# Swapping interface residues in a nanobody against a bacterial DUF4286 family protein

Target, a DUF4286 family protein: MKYAIVITYSFHPAWLQKTWQEREDYTRIHVEPIFASYAGKVSVRLFDAEAFSTRYSDFMLLETEDLKDYYYMIETLRESQLFKDNLVEFKEVILGIEDGFRNYERDVLNHPNP

Starting nanobody (VHH): EVQLVESGGGLVQAGGSLRLSCAASGFDVSLYTMYWYRQAPGKEREWVAAILMNGATKYADSVKGRFTISRDNSKNTVYLQMNSLKPEDTAVYYCNVKIFYLDHGEYDYWGQGTQVTVSS

Computed backbone of the complex, before any changes:
Amino acid sequence: MKYAIVITYSFHPAWLQKTWQEREDYTRIHVEPIFASYAGKVSVRLFDAEAFSTRYSDFMLLETEDLKDYYYMIETLRESQLFKDNLVEFKEVILGIEDGFRNYERDVLNHPNP
Amino acid sequence: EVQLVESGGGLVQAGGSLRLSCAASGFDVSLYTMYWYRQAPGKEREWVAAILMNGATKYADSVKGRFTISRDNSKNTVYLQMNSLKPEDTAVYYCNVKIFYLDHGEYDYWGQGTQVTVSS
């Protein structure tokens, strides 16, 4: 069973005052190692959203087969320098199951999938 | 421009060894986490190994103890030493780097891949 999690977020002024090089270096040093620690367990993709929302500027899409891996990665991220420096605010978390109803049709209703 | 070029694949008998190379250009491999992935026919691409900026290494359970990721910063090259190869290791192997920007997405760079075939 594969889970998809969308986390919407925005940045505090201290982040926005950084140059592009400073933001790249900060992410590489303090954030990327956390994502790398969960390679093969939690996939991470990042998306721009500032033109599509007034409530958040970006979101991440996380995919995993084990919500415990997702939960531990997020706790590690919340304890990281990114949150200690108060640079980012998580806004909304949306959880879904890939093919949840299709699998219910197959496994409970005994309908063949196409 | 970022480029990754894999080499060192081939045909090998079960129990044998191969060393894959990934020559990188356009960035410094010592400053990023470098990954190996593989994709067997009819399967999704799966993660194999990573070497972090600080030199720490991580491996998928299926290859732990048999594969070793390393890098040579002077050659801007990442390696995957594959020992005790099994037929289920048969796949196209890809080198990968991900460059994350929290406020404008990620750049996900892949090589073209190198075929590894393990015969029984």
């Amino acid at each position: 069973m594969k889970y998809a999690i969308v986390i919407t977020y925005s940045f505090h002024p201290a982040w926005l005052q950084k140059t592009w090089q400073e933001r790249e270096d900060y992410t590489r040093i303090h954030v990327e190692p956390i994502f790398a620690s969960y390679a093969g367990k939690v996939s991470v993709r990042l998306f721009d959203a500032e033109a599509f929302s007034t409530r958040y500027s970006d979101f991440m899409l996380l995919e995993t087969e084990d919500l415990k891996d997702y939960y531990y990665m997020i706790e590690t991220l919340r304890e990281s320098q990114l949150f200690k420096d108060n640079l980012v605010e998580f806004k909304e978390v949306i959880l879904g199951i890939e093919d949840g109803f299709r699998n219910y049709e197959r496994d409970v209703l005994n309908h063949p999938n196409p | 421009e970022v480029q990754l070029v894999e080499s060192g694949g081939g045909l090998v008998q079960a129990g044998g060894s191969l060393r894959l190379s990934c020559a990188a250009s356009g960035f410094d491999v010592s400053l990023y986490t470098m990954y190996w992935y593989r994709q067997a026919p009819g399967k999704e691409r799966e993660w194999v190994a990573a070497i972090l900026m600080n030199g720490a290494t991580k491996y998928a359970d299926s290859v732990k103890g048999r594969f070793t990721i390393s890098r040579d910063n002077s050659k801007n090259t990442v390696y995957l030493q594959m020992n005790s190869l099994k037929p289920e290791d048969t796949a196209v192997y890809y080198c990968n780097v991900k460059i994350f920007y929290l406020d404008h997405g990620e750049y996900d760079y892949w090589g073209q891949g190198t075929q590894v075939t393990v015969s029984s």

The site spanned a helical stretch of the target and neighbouring strands. The nanobody's CDR1 and CDR2 lay along the helical surface around target R28, E32 and A36. From CDR3, F100 rested against target F35 and L46, L102 sat among target F11, W15, T27, V31 and L82, and D103 and E106 paired with target R23 and R45, respectively.

All structures and binding outcomes here were computed, with no experimental measurement behind them. Numbering is sequential along each chain rather than by an antibody scheme, and every swap is in the binder.

## Y32S + L102Q

With Y32S + L102Q, predicted affinity fell far below that of the start. Y32 had hydrogen-bonded to target E24 and leaned on R28, while L102 had occupied a largely hydrophobic pocket. The variant could not be placed reliably, so its contacts are unknown, but a polar glutamine plausibly suited that pocket poorly. The start remained the current lead.

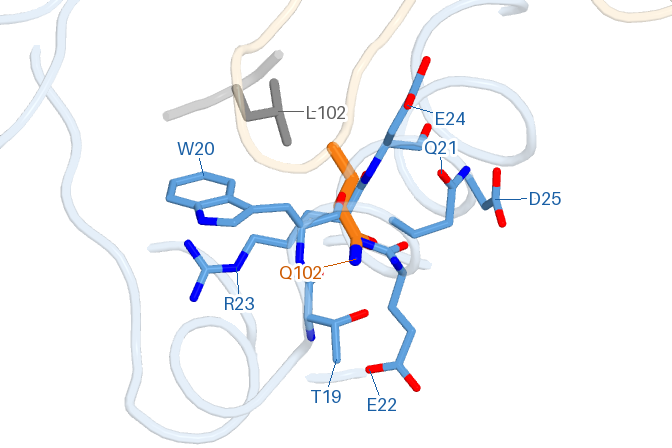
L102Q laid onto the earlier design's pose near target W20, R23 and E24, with the old side chain gray, the new one orange and target residues blue. In every panel, a dashed line is a polar contact in that particular model; only those that persist from model to model count as bonds in the text.

## L31D + F100W

L31D + F100W left predicted affinity about unchanged and was not kept. D31 only grazed target R28, losing the leucine's packing and backbone hydrogen bond. W100 retained target E32, F35 and L46 and also reached V44, so a loss and a gain may have cancelled.

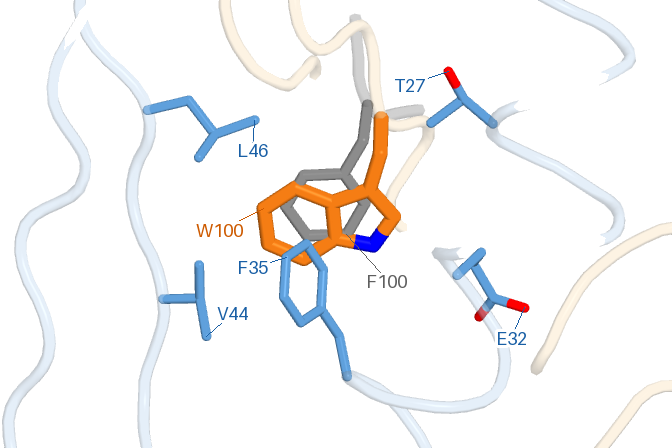
F100W beside target E32, F35, V44 and L46.

## M53A + F100Y

The M53A + F100Y design was predicted to bind more tightly and became the current lead. Alanine gave up the methionine's contact with target I29, while Y100 met the same target residues as the phenylalanine. These contacts do not explain the gain, and neither swap was tested alone.

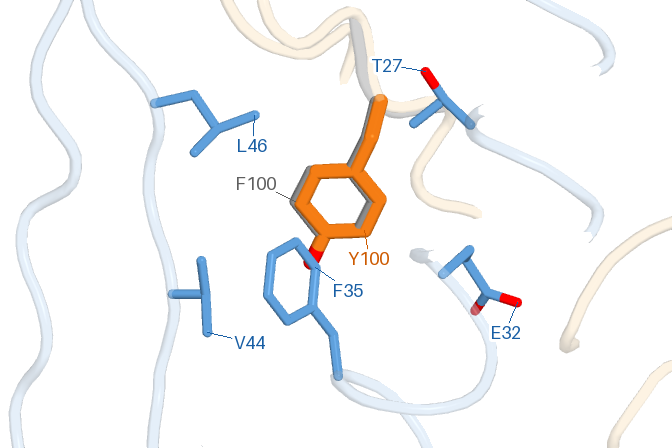
F100Y with target E32, F35 and L46.

## T33Y + D103S

The modelled interaction got much weaker with T33Y + D103S, and both were dropped. T33 had hydrogen-bonded to target E32, and D103 had made a salt bridge to target R23 and a hydrogen bond to W15. No dependable pose emerged, leaving crowding at binder position 33 and loss of the charge pair as possible causes.

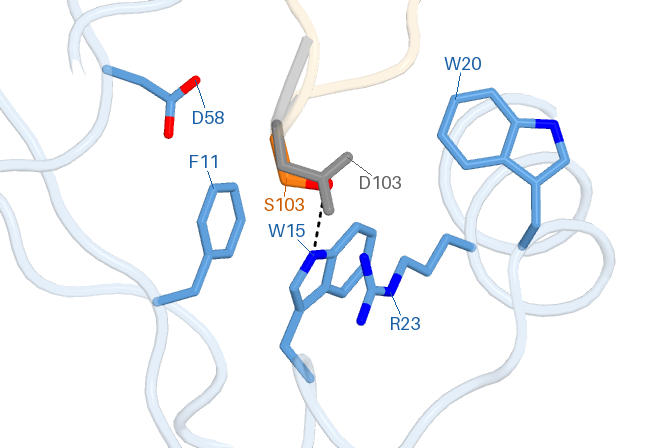
D103S near target F11, W15 and R23.

## D103H + E106Y

D103H + E106Y was predicted to bind worse than the current lead. H103 still touched target F11 but lost the bonds to W15 and R23. Y106 lay against target R45 and L46 without the glutamate's hydrogen bond to the L46 backbone. New contacts, including a backbone hydrogen bond from binder G105 to target D48, apparently did not compensate.

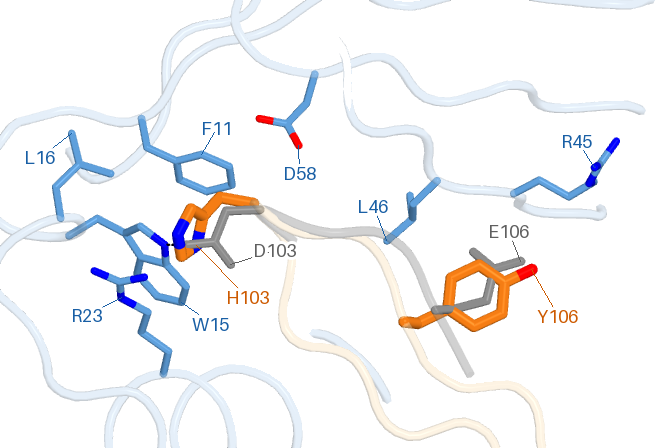
D103H and E106Y with target F11, W15, R23, R45 and L46.

## D103R + E106W

Predicted affinity decreased sharply with D103R + E106W, so the current lead stood. R103 put a positive charge beside target R23, probably turning attraction into repulsion. W106 spread over target F35, V44, R45 and L46 but gave up the hydrogen bond to the L46 backbone. Binder L102 also lost its backbone bond to target Y9.

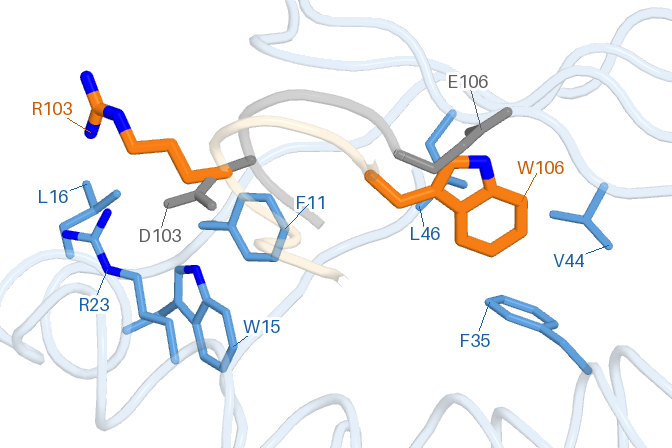
D103R and E106W among target F11, L16, R23, F35, V44 and L46.

## T33A + K58L

T33A + K58L strengthened the modelled interaction, and both swaps were carried forward. Despite lacking a hydroxyl, A33 still hydrogen-bonded to target E32, using its backbone. L58 touched target S37 as the lysine had, while binder L52 gained target S37 and Y100 gained target V44. A smaller residue in CDR1 and less charge in CDR2 may have allowed closer seating.

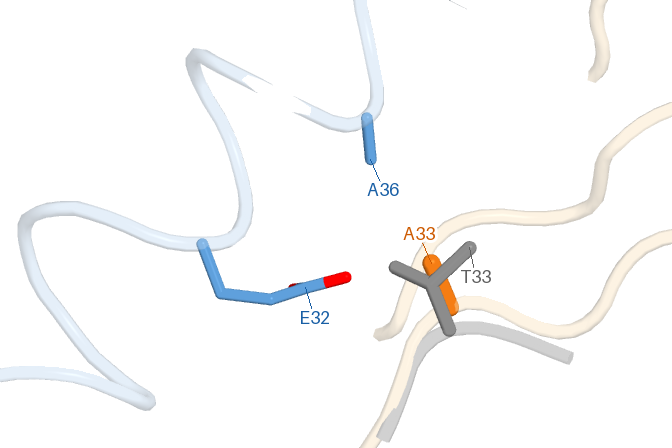
T33A next to target E32 and A36.

## L31E + E106S

With L31E + E106S, the nanobody was predicted to bind better, making this the current lead. E31 rested on target R28 much as leucine had. S106 left target R45 for L46, adding packing and a backbone-to-backbone hydrogen bond, and binder L102 regained a contact with target T27. The short serine may have let CDR3 approach the strand more closely.

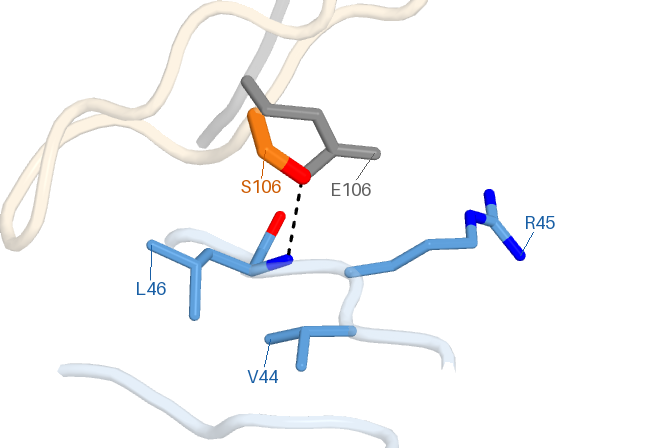
E106S alongside target V44, R45 and L46.

## L58R + Y100G

L58R + Y100G was predicted to bind far more weakly and was discarded. R58 hydrogen-bonded to the target backbone at S37 and A39 but sat near the like-charged target K41. Glycine removed the ring that had covered target E32, F35, V44 and L46. Binder A33 and S106 lost their hydrogen bonds too, suggesting a wider disturbance.

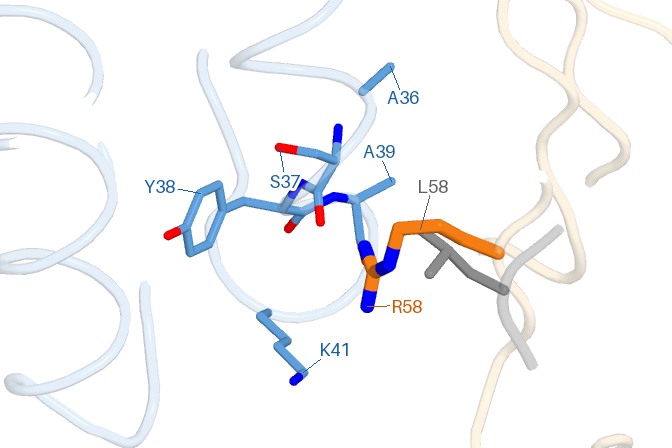
L58R near target S37, A39 and K41.

## Y32F + S106Y

Y32F + S106Y lowered predicted affinity relative to the current lead. F32 kept the contact with target R28, whereas Y106 lay on target R45 and L46 without the serine's hydrogen bonds. That loss seems the likelier cause, although the swaps were not separated.

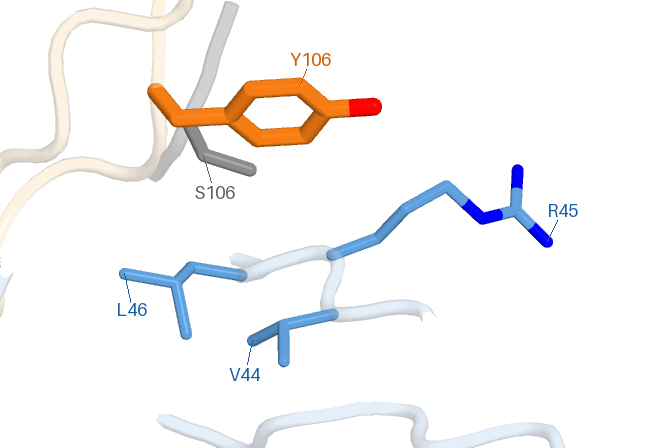
S106Y against target V44, R45 and L46.

## D28K + E31L

The modelled interaction stayed about the same with D28K + E31L, and neither was adopted. Binder position 28 made no lasting contact with either charge, and L31 only brushed target R28. Since restoring leucine seemed to cost little, E106S probably mattered more than L31E in their shared gain.

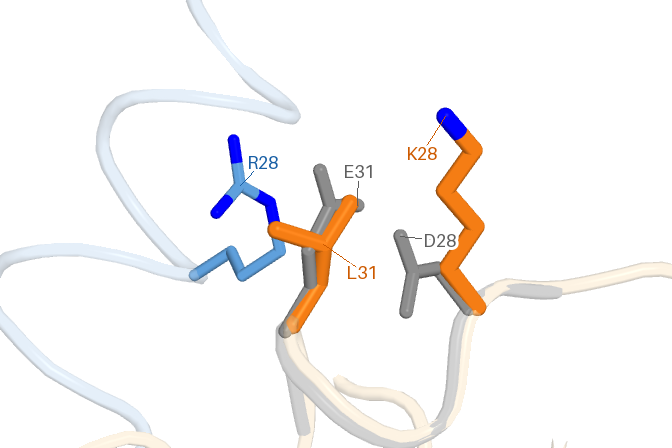
E31L and D28K with target R28.

## L52I + D103L

The L52I + D103L design was predicted to bind more weakly than the current lead. I52 kept target A36 and S37 and added P33. CDR3 shifted register: L103 took over much of L102's pocket and its backbone bond to target Y9, while L102 moved toward target W20, R23 and E24. The pocket stayed occupied, but the aspartate's salt bridge and hydrogen bond were gone, plausibly explaining the decline.

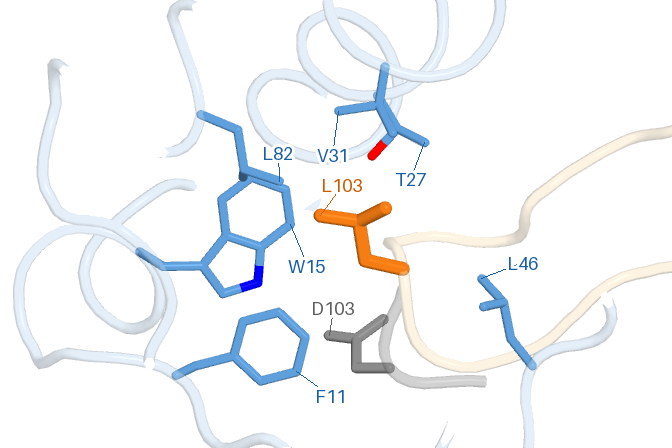
D103L among target F11, W15, T27 and V31, with the old binder laid onto the new pose.

## Y32E + Y101R

Predicted affinity decreased with Y32E + Y101R, and the pair was set aside. R101 formed a salt bridge with target E24, which the tyrosine had simply touched. However, binder E32 sat close to the target's own E32, and binder positions 31 and 32 both lost target R28. Repulsion and lost packing may have outweighed the new bridge.

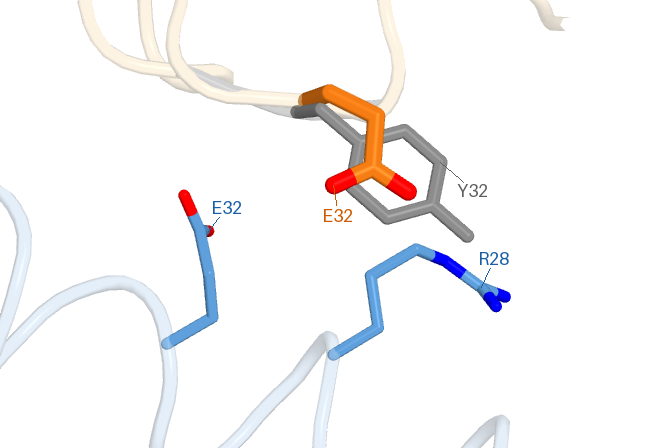
Y32E near target R28 and E32.

## Y32S + S106E

Y32S + S106E made the modelled interaction much weaker than the current lead's. S32 scarcely reached target R28, where the tyrosine had rested. E106 formed a salt bridge with target R45 and still hydrogen-bonded to the L46 backbone, but the backbone-to-backbone pairing disappeared. Again, an added charge pair did not appear to offset a poorer fit.

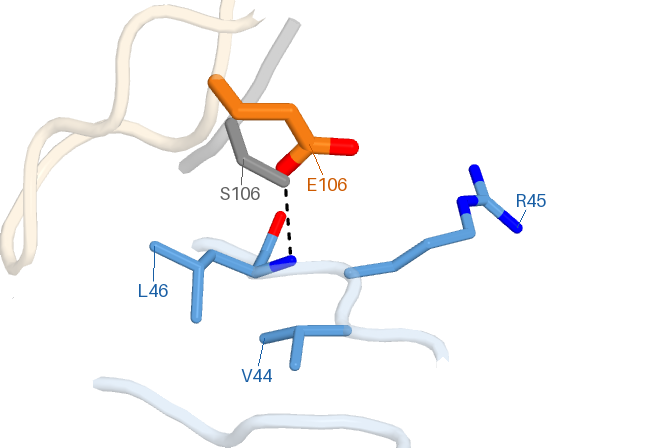
S106E beside target V44, R45 and L46.

## A33R + L52Y

The nanobody carrying A33R + L52Y was predicted to bind far worse and was not retained. R33 touched target A36 but lost the backbone bond to target E32, and Y52 found no stable partner. Binder Y35 and framework W47 lost contacts too, as though the added bulk had lifted this face away, despite a new salt bridge from binder E31 to target R28.

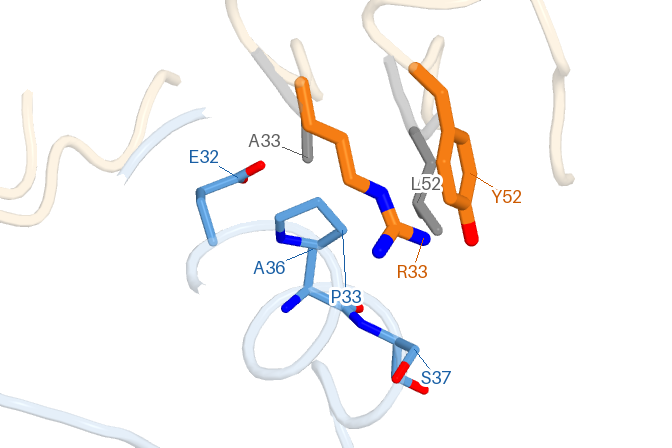
A33R and L52Y with target E32, P33, A36 and S37.

## H104S + G105Y

H104S + G105Y brought a large decrease in predicted affinity, leaving the current lead in place. S104 traded the histidine's contact with target W20 for a backbone pairing with target D48. Y105 made only glancing contact, like the glycine before it. The loop may have needed the W20 contact, glycine's flexibility or both.

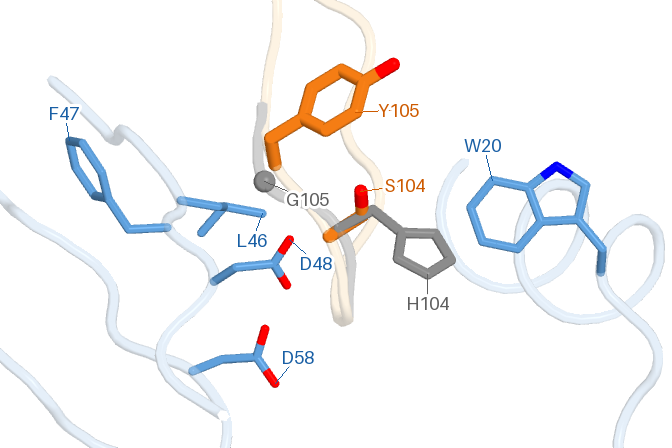
H104S and G105Y near target W20, L46, F47 and D48.

## L52F + D108S

L52F + D108S was predicted to bind about as well as the current lead and did not replace it. F52 added target P33 to the leucine's contacts with A36 and S37, without evident benefit. Binder position 108 stayed off the target in both forms.

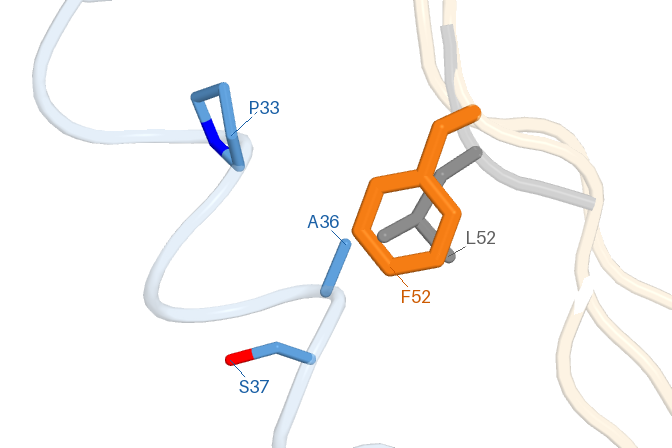
L52F over target P33, A36 and S37.

## A33H + Y35L

The modelled interaction weakened greatly with A33H + Y35L, so neither was kept. H33 pressed against target E32, P33 and A36 but lost alanine's backbone hydrogen bond. L35 hardly reached target A39, whereas tyrosine had covered both A36 and A39. Too much bulk at one position and too little at the other could both have contributed.

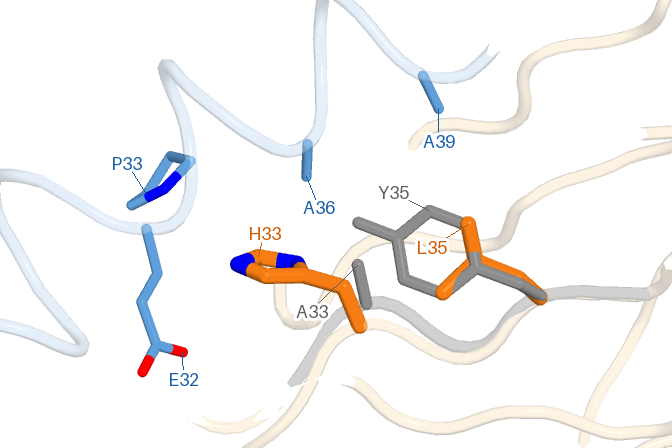
A33H and Y35L along target E32, P33, A36 and A39.

## L52F + Y100M

With L52F + Y100M, predicted affinity dropped below the current lead's. F52 again added target P33. M100 retained target E32, F35 and L46 but lost V44, and binder A33 lost its backbone bond. Because L52F had appeared in a neutral design, removing the ring at position 100 was the more probable cause.

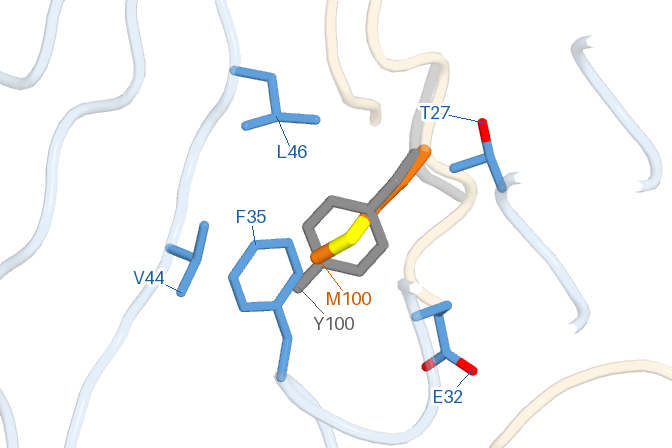
Y100M with target E32, F35, V44 and L46.

## The resulting nanobody and what the target wants

The best design carried L31E + T33A + M53A + K58L + F100Y + E106S. It was predicted to bind far more tightly than the start, with a confidently modelled interface.

Final sequence: EVQLVESGGGLVQAGGSLRLSCAASGFDVSEYAMYWYRQAPGKEREWVAAILANGATLYADSVKGRFTISRDNSKNTVYLQMNSLKPEDTAVYYCNVKIYYLDHGSYDYWGQGTQVTVSS

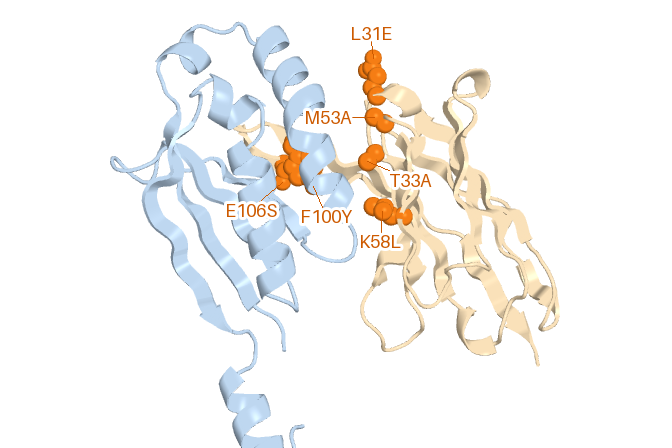
The whole final complex, with the target pale blue, the binder pale orange and side chains that differ from the start as orange spheres.

Swaps came in pairs, so preferences at single positions remain inferences. In CDR3, the predictions favored an aromatic residue at 100 against target F35, V44 and L46, leucine at 102 in the hydrophobic pocket, and aspartate at 103 for target R23 and W15. They also favored keeping H104 and G105, followed by a small serine at 106 that paired with the target L46 backbone.

Along the helical surface, the predictions favored tyrosine at binder positions 32 and 35, a small residue at 33, and leucine at 58. Binder positions 28, 31 and 108 appeared tolerant, and 52 accepted leucine or phenylalanine. The changes to avoid were bulk at 33 or 106, loss of the ring at 100 or the aspartate at 103, and like charges beside target R23, E32 or K41.